# Swapping residues in a nanobody against a DUF5615 domain-containing protein

The target was a bacterial DUF5615 domain-containing protein.

Target sequence: MTTIWVDAHLSPAIATWITITFSITALALRDLGLRDAEDAEIFQAAKAQGVILMTKDSDFVDLVDRLGSPPQIIWLTCGNTSNARLKEILSVTLPEALKLLRSGEALVEITGN

Starting nanobody, numbered sequentially rather than by an antibody scheme: QVQLQESGGGLVQPGGSLRLSCAASGFTLSDYTMSWVRQAPGEGREWVSDISPDEGETYYADSVKGRFTIARDNVKNTLYLLMDSLKSDDTAVYYCARLNITPGFRISVDYWGQGTQVTVSS

Predicted complex (target, then binder):
């Protein structure tokens, strides 16, 4: 059972699109009441639920490096992109990212190259 | 130079079949994860299927499981999508794409084909 939490810097529409497109559960932090929460609070909530956190914020990468998985991290380094461009990138890369995470990786980076 | 060239699209009736091809040049297909992705009019891109490097494990979106088959021919260096039981919802431009995975589990799409149109209508 795979659940992705989508960082507040990403549009909530990305979470809806992921849910529909990949038939998995993706939730926006806004909808979880965590929009304004500190990074450490978000990390601990994600850990408690054992979810994958999709974020552009390297602070969560630093947290998982120091504290360990769970949560697992999808780190987006594709820069400031439109929702359409992000969907284009994720449509091809997210299935592979999920395979790596299911194999045990704590962190996968998705770039826009 | 890396190039991906799709072909095999066309007009087909519901329930029909098509085989799409993606001829690759400038690299060996079996060294990379290869994907089919489609884009319907007015919609975003939708992942369809992947084939993994080497042994070629295959993966499918729920919307196409049991109807589509991804394959590759390493002699011809060509990726295929065999589409059966086509429905109007399958109408889209179909693209092949090469994924790049570098050390540290960095994932990107580094090459796209130009796309081939599939139209399913009565």
């Amino acid at each position: 059972m795979t659940t992705i939490w989508v960082d507040a810097h990403l549009s909530p529409a990305i979470a809806t699109w992921i849910t529909i497109t990949f038939s998995i559960t993706a939730l926006a932090l806004r909808d979880l009441g965590l929009r304004d929460a500190e990074d450490a609070e978000i990390f601990q909530a994600a850990k408690a639920q054992g979810v994958i956190l999709m974020t552009k914020d390297s602070d969560f990468v630093d947290l998982v490096d120091r504290l360990g998985s769970p949560p697992q991290i999808i780190w987006l380094t594709c820069g400031n992109t439109s929702n359409a461009r992000l969907k284009e990138i994720l449509s091809v890369t997210l299935p592979e990212a999920l395979k790596l995470l299911r194999s045990g990786e704590a962190l996968v980076e998705i770039t826009g190259n | 130079q890396v190039q991906l060239q799709e072909s095999g699209g066309g007009l087909v009736q519901p329930g029909g079949s098509l085989r799409l091809s993606c001829a690759a040049s400038g690299f060996t297909l079996s060294d990379y994860t290869m994907s089919w992705v489609r884009q319907a009019p007015g919609e975003g891109r939708e992942w369809v299927s992947d084939i993994s490097p080497d042994e070629g494990e295959t993966y499918y979106a729920d919307s196409v499981k049991g109807r589509f088959t991804i394959a590759r021919d390493n002699v011809k260096n060509t990726l295929y999508l065999l589409m059966d039981s086509l429905k109007s919802d399958d109408t889209a431009v179909y693209y092949c794409a090469r994924l790049n995975i570098t050390p540290g589990f960095r994932i990107s799409v580094d090459y796209w084909g130009q796309g081939t149109q599939v139209t399913v209508s009565s």

All structures and effects on binding described here were predicted by computation, not measured at the bench.

## D54G+E55S+F105R

The D54G+E55S+F105R mutant was predicted to bind about as well as the starting nanobody, which remained the parent sequence. Binder positions 54 and 55, in CDR2, had no lasting contact with the target before or after. In CDR3, F105 had rested against target L100, E105 and V108, with a backbone hydrogen bond to E109. Arginine kept all of this and added a salt bridge to target E105, yet the swaps together brought no net gain.

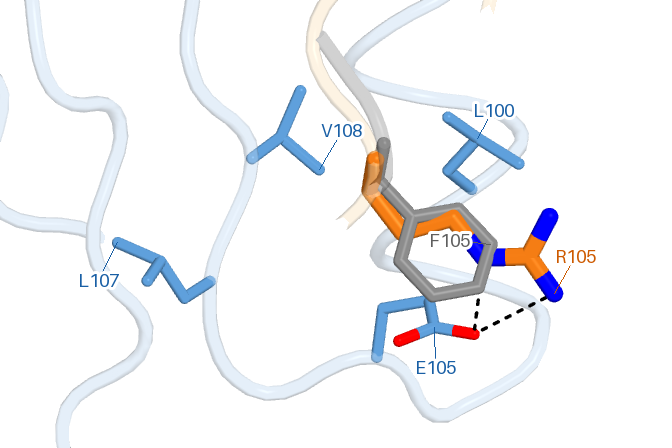
The F105R swap, with the old side chain in gray, the new one in orange and target L100, E105, L107 and V108 in blue. Throughout, dashed lines are the polar contacts of just the one model drawn; the text goes by what most predictions agree on, which may be fewer bonds.

## S52R

Set against the parent sequence, S52R was computed to be negative for binding and was dropped. The CDR2 serine had only grazed target K99, and with arginine there the nanobody could not be placed reliably. A long, positive side chain may have been hard to fit beside that lysine.

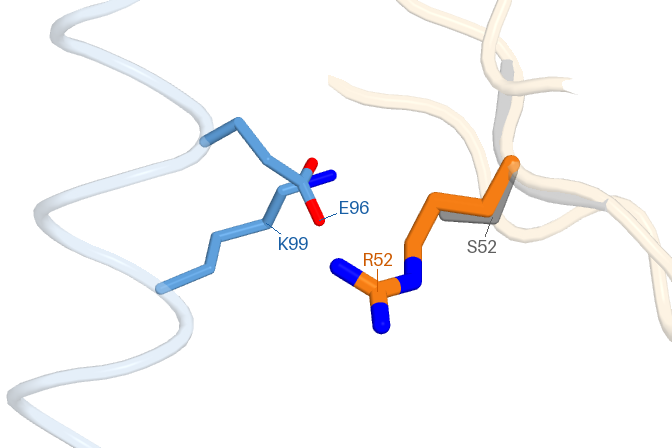
S52R laid onto the parent's pose, with target E96 and K99.

## T33K+R106N+I107H

Introducing T33K+R106N+I107H lowered the predicted affinity, so the parent sequence stood. In CDR1, T33 had been at the fringe of target E96, while R106 in CDR3 had formed a salt bridge with target E109. Binder I107 had nestled among target T93, E96, A97, L100 and V108, its backbone hydrogen-bonded to the strand residues E109 and T111. A polar histidine might suit that partly greasy site poorly, but the mutant had no dependable pose and no single swap could be blamed.

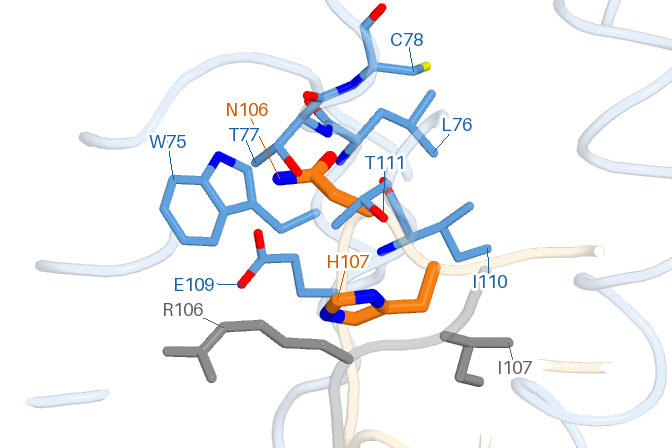
I107H and R106N laid onto the parent's pose, with target W75, L76, T77, C78, E109, I110 and T111.

## D50N

For predicted binding, D50N was highly beneficial, and this mutant became the parent sequence. The CDR2 aspartate had held a negative charge close to E96 on the target helix. Asparagine, similar in size but neutral, made only glancing contact with that glutamate.

Around it, binder T33 now packed against target E96, binder Y59 gave E96 a hydrogen bond, and binder E57 formed a salt bridge with target K99. The likeliest reading is that removing the repulsion let this face of the nanobody settle onto the helix.

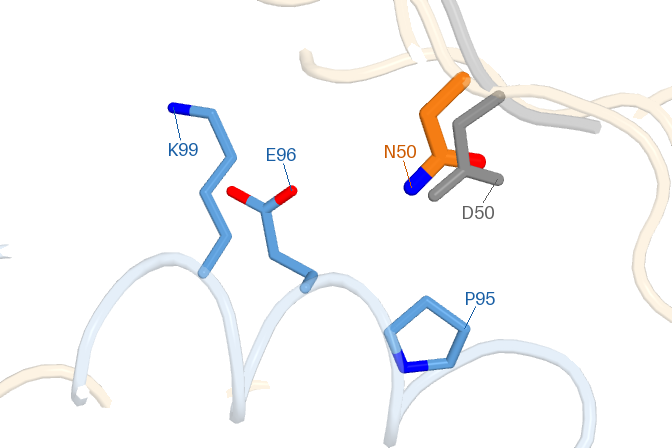
D50N beside target P95, E96 and K99.

## S35L+F105K+R106N

The S35L+F105K+R106N mutant was expected to bind far less avidly than the new parent sequence and was set aside. In CDR1, S35 had just reached target V92. Binder F105 had covered target L100, E105 and V108, and binder R106 had lain against target T111 and paired with E109. No trustworthy complex emerged, so crowding by the leucine could not be told apart from damage in CDR3.

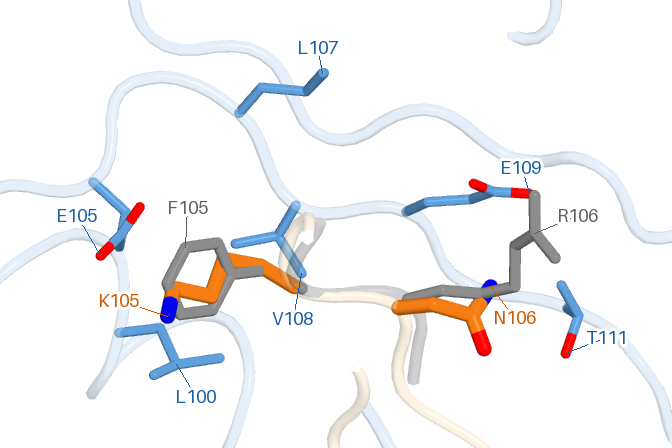
F105K and R106N with target L100, E105, L107, V108, E109 and T111.

## F105R

Compared with the parent sequence, F105R alone came out flat for computed binding and was not kept. The arginine formed a salt bridge with target E105 and preserved both the packing on V108 and the backbone bond to E109. However, it let go of target L100, and binder L99 lost touch with target V92. A gain in charge pairing may have been offset by poorer hydrophobic packing.

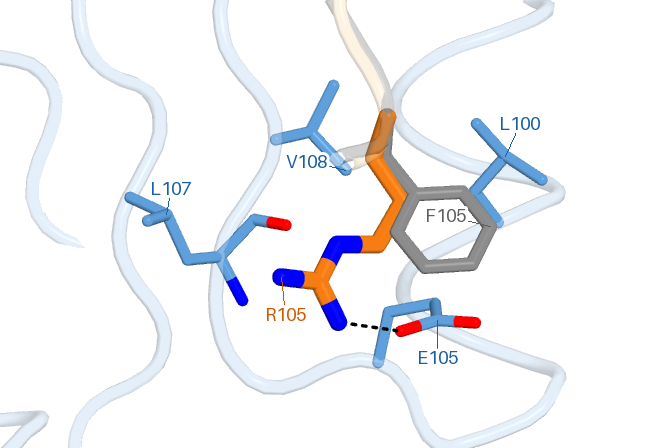
F105R beside target L100, E105, L107 and V108.

## R106N

Putting R106N into the binder sharply lowered its predicted affinity, and the parent sequence was retained. The arginine had stretched across E109 and T111 on the target strand, forming a salt bridge with the glutamate. Asparagine has neither that reach nor that charge, which may be why the binding mode became uncertain. This swap was thus damaging even without its earlier companions.

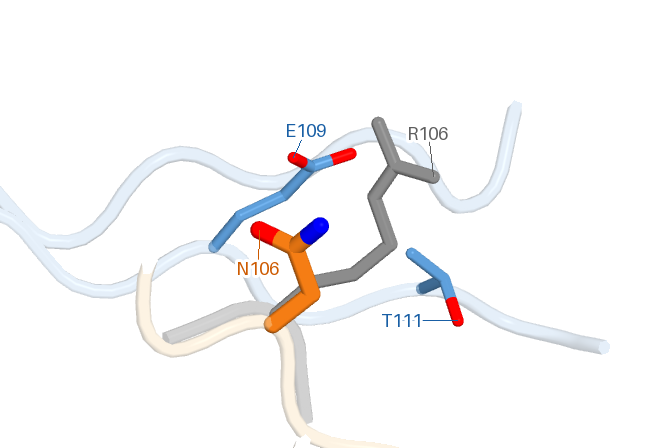
R106N with target E109 and T111.

## S35F

For modelled binding, S35F was very harmful and went no further. The small CDR1 serine had scarcely met target V92, a residue that binder V37, V109 and W112 already packed against. A phenyl ring might look like a good partner for a valine, but there was probably no room for it. The mutant's pose was too uncertain to confirm a clash.

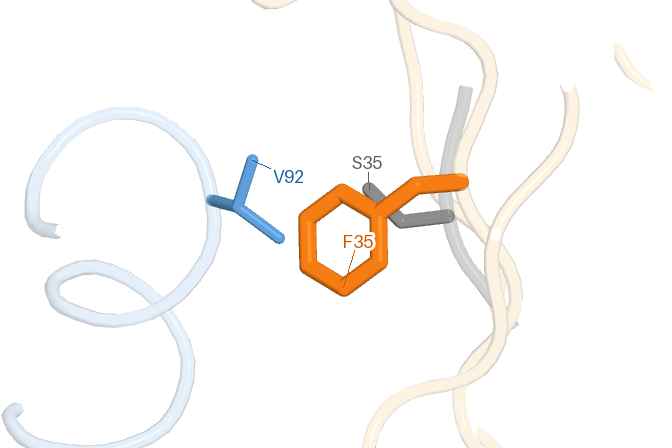
S35F next to target V92.

## T33K+R106Q+I107F

The T33K+R106Q+I107F mutant was predicted to bind much more weakly than the parent sequence and was discarded. Binder T33 had been hydrogen-bonded to target E96, R106 had paired with target E109, and I107 had sat between the target's helix and strand. Although lysine offered E96 an opposite charge, no convincing arrangement resulted. Extra bulk at 33 or 107, or the lost charge at 106, could each have contributed.

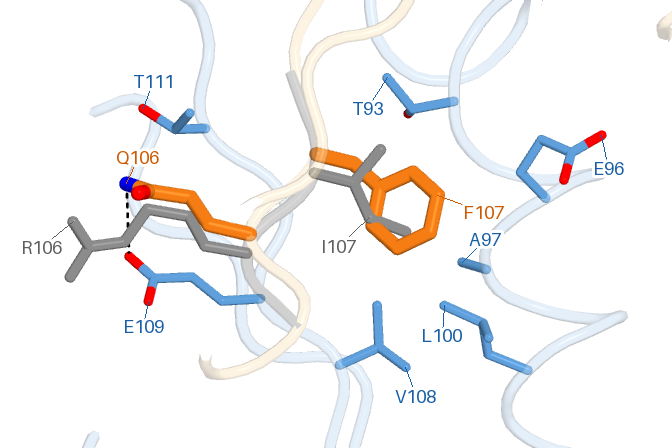
I107F and R106Q with target T93, E96, A97, L100, V108, E109 and T111.

## Y59N+R106H+D110E

The computed outcome for Y59N+R106H+D110E was strongly negative, leaving the parent sequence in place. In CDR2, Y59 had leaned on target P95 and K99 while hydrogen-bonding to E96, a span that asparagine would struggle to cover. In CDR3, R106 had engaged target E109 and T111, whereas D110 had merely brushed target N113. The mutant could not be positioned with confidence, and the cost could not be divided among the swaps.

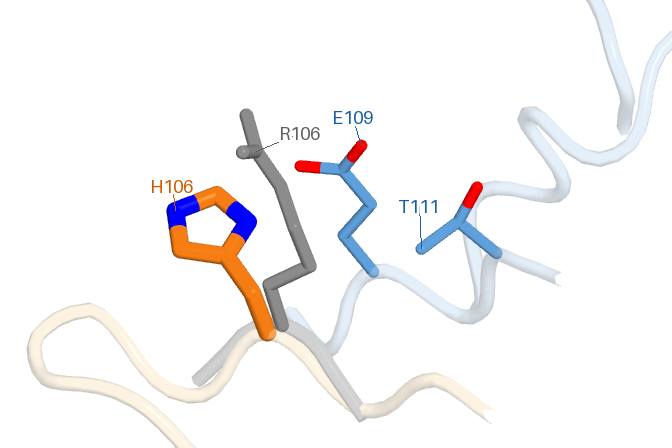
The R106H swap of this mutant, with target E109 and T111.

## R106H

On its own, R106H greatly reduced the expected affinity and was not adopted. Histidine is shorter than arginine and mostly uncharged at neutral pH, so it probably could not replace the salt bridge to target E109 or the packing along T111. As with asparagine, the prediction settled on no clear complex.

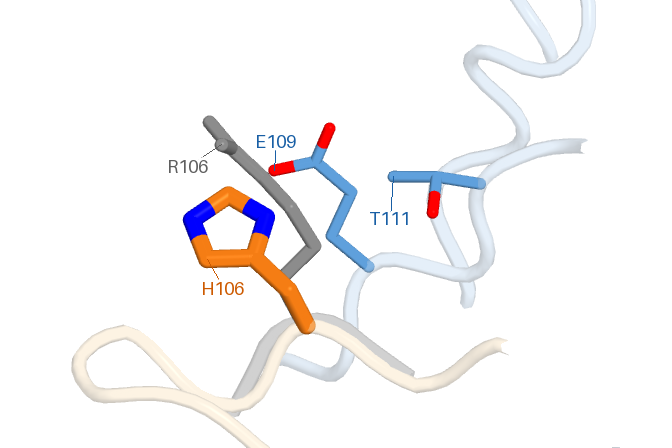
R106H beside target E109 and T111.

## R106Y

For predicted binding, R106Y was severely harmful, so the parent sequence kept its arginine. Tyrosine is large enough, in principle, to cover target E109 and T111, but it brings no positive charge. The nanobody's placement again became unreliable, suggesting that bulk alone did not substitute for a flexible, cationic side chain.

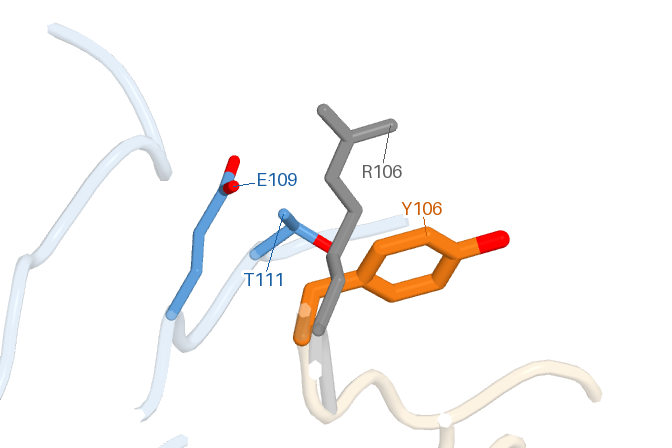
R106Y beside target E109 and T111.

## S52Y+I107N+D110S

The S52Y+I107N+D110S mutant was modelled as binding far less tightly than the parent sequence and was left behind. Binder S52 and D110 had made only marginal contact with target K99 and N113, respectively, whereas I107 had been tucked against target T93, E96, A97, L100 and V108. A polar amide in that site was the obvious suspect, though a bulky tyrosine at 52 could also have hurt. With the swaps combined and the pose ill-defined, the question stayed open.

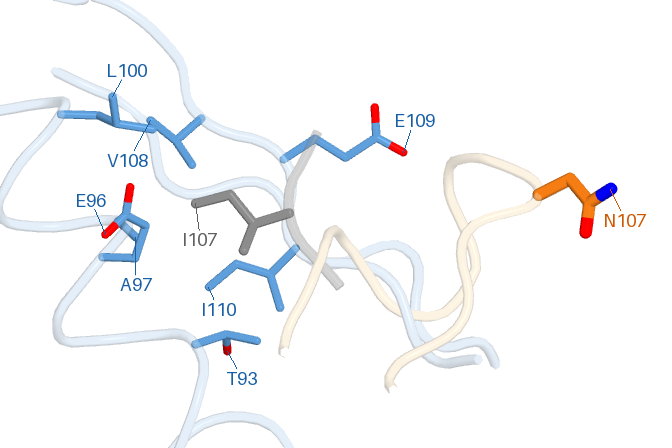
I107N laid onto the parent's pose, with target T93, E96, A97, L100, V108, E109 and I110.

## T33V

Relative to the parent sequence, T33V was computed to be positive for binding, and it was carried forward alongside D50N. The CDR1 threonine had both packed against target E96 and hydrogen-bonded to it. Valine, nearly the same shape with a methyl in place of the hydroxyl, kept only the packing. The contacts alone did not explain the gain, but the hydrogen bond may not have repaid the cost of stripping water from the hydroxyl.

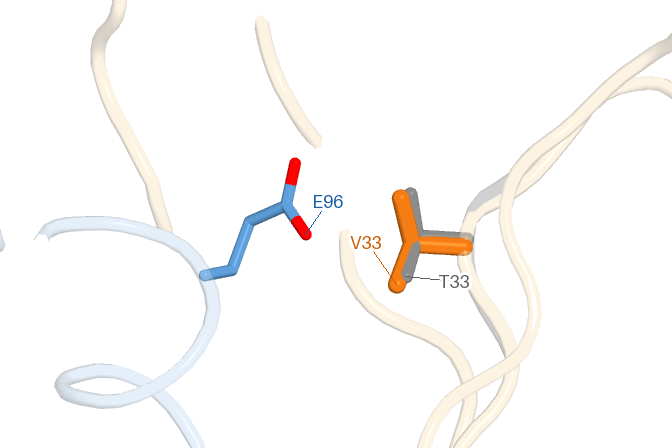
T33V next to target E96.

## F105R

Introducing F105R into this updated parent sequence lowered its predicted affinity, and the phenylalanine stayed. Arginine retained the packing against target L100, E105 and V108 and the backbone bond to E109, and again added a salt bridge to target E105. Nothing in these contacts accounted for the decline, a reminder that an extra salt bridge need not be a net benefit.

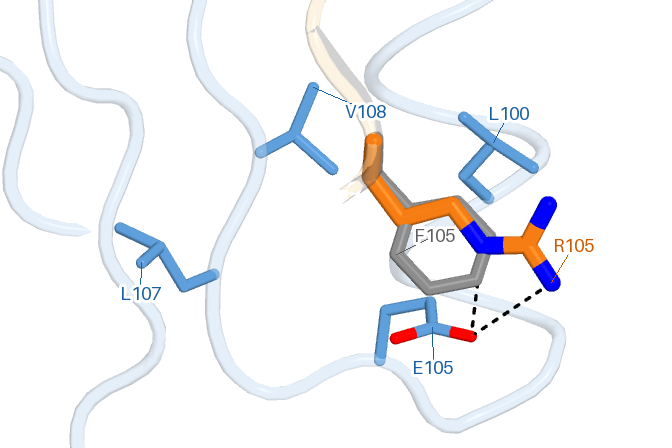
F105R with target L100, E105, L107 and V108.

## S52D

For computed binding, S52D was very damaging and was rejected. Where serine had hardly reached target K99, aspartate formed a salt bridge with it, but also brought negative charge close to target E96. Meanwhile binder E57 lost its own bridge to K99, and binder Y59 lost its hydrogen bond to E96. Both had appeared with D50N, so this swap seemed to recreate the repulsion from a neighbouring position.

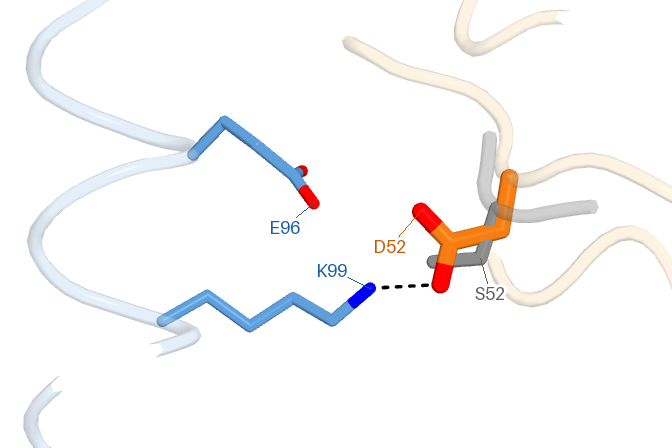
S52D with target E96 and K99.

## F105G

The F105G mutant was expected to bind far less avidly than the parent sequence, which was kept. Glycine preserved the backbone hydrogen bond to target E109 but gave up all packing against L100, E105 and V108. Elsewhere, binder W47 gained contact with target S91 and binder S52 hydrogen-bonded to target K99, while binder Y59 lost its bond to target E96. Backbone pairing was apparently insufficient without a side chain over that patch, and glycine may also have loosened the loop.

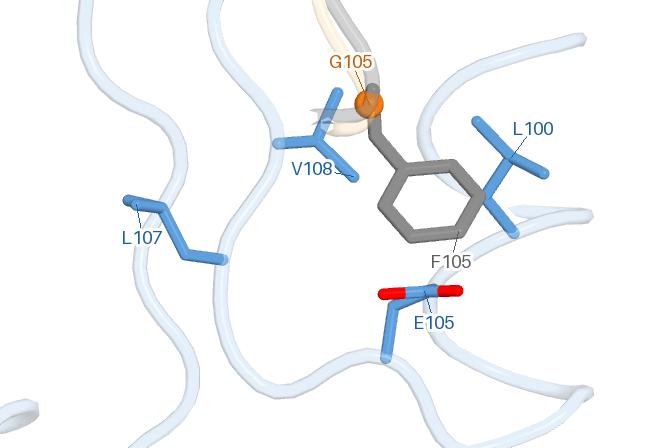
F105G with target L100, E105, L107 and V108.

## R106Y

Tried against the parent sequence that now included T33V, R106Y was strongly negative for computed binding and was again dropped. Arginine's packing on target E109 and T111, and its salt bridge to E109, gave way to an unresolved binding mode. The improvement in CDR1 evidently did not make this CDR3 residue dispensable.

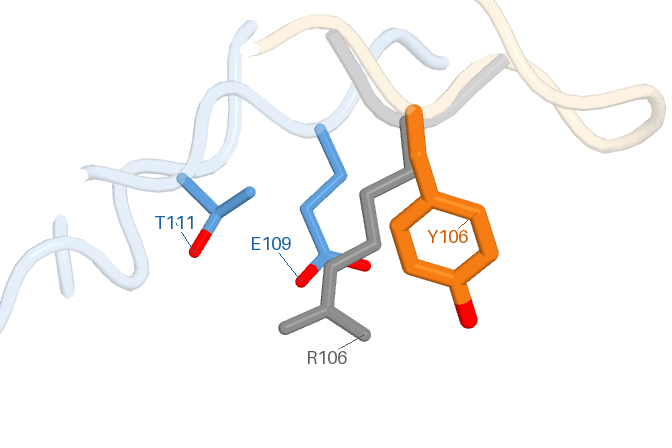
R106Y with target E109 and T111.

## I101V+G104S+F105R

Introducing I101V+G104S+F105R into CDR3 greatly raised the predicted affinity over the parent sequence, and all three swaps were kept. Binder V101 rested on target E96 as the isoleucine had. Binder G104 had skimmed target L107, while S104 had no persistent target contact. Binder R105 held the packing on target L100, E105 and V108 and the backbone bond to E109, adding its salt bridge to E105. Binder L99 lost contact with target V92.

Since F105R alone had been neutral or harmful, the gain presumably depended on one or both of the other swaps, perhaps together with the arginine. Replacing a glycine could have stiffened the loop in a useful shape, but no mutant isolated that effect.

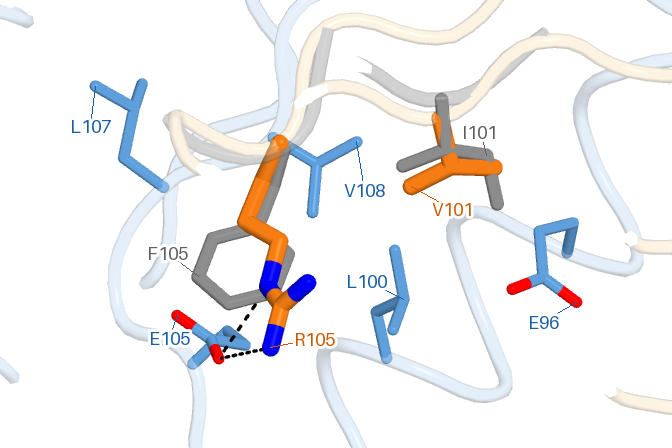
F105R and I101V with target E96, L100, E105, L107 and V108.

## The final design and what the target wants

The best design overall carried T33V+D50N+I101V+G104S+F105R. It was predicted to bind far better than the starting nanobody, with a confidently modelled interface.

Final sequence: QVQLQESGGGLVQPGGSLRLSCAASGFTLSDYVMSWVRQAPGEGREWVSNISPDEGETYYADSVKGRFTIARDNVKNTLYLLMDSLKSDDTAVYYCARLNVTPSRRISVDYWGQGTQVTVSS

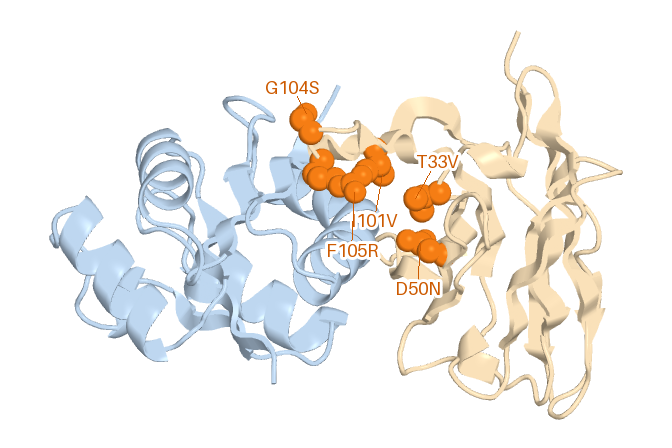
The whole final complex, with the target in pale blue, the binder in pale orange and the side chains that differ from the start as orange spheres.

The predictions favored a binder whose CDR3 paired, backbone to backbone, with target E109 and T111 through positions 105 and 107. Position 105 needed a side chain long enough to cover target L100, E105 and V108, with phenylalanine or arginine serving according to context. Position 106 wanted arginine: asparagine, histidine and tyrosine were each very costly, although in the final model the arginine packed on target E109 and T111 without a clear salt bridge. Isoleucine at 107 linked the target's helix and strand and looked worth preserving, though it was only ever replaced alongside other swaps.

Along the helix, the predictions favored hydrophobic binder residues: V37, V109 and W112 on target V92, W47 on P95, and V33, L99 and V101 against E96. Binder Y59 supplied a hydrogen bond to target E96, and binder E57 a salt bridge to target K99. Nearby, modest neutral side chains did best, with asparagine at 50 and serine at 35 and 52. The things to avoid, by these predictions, were negative charge at binder 50 or 52 near target E96, bulk at 35 or 52, glycine at 105, and loss of the arginine at 106.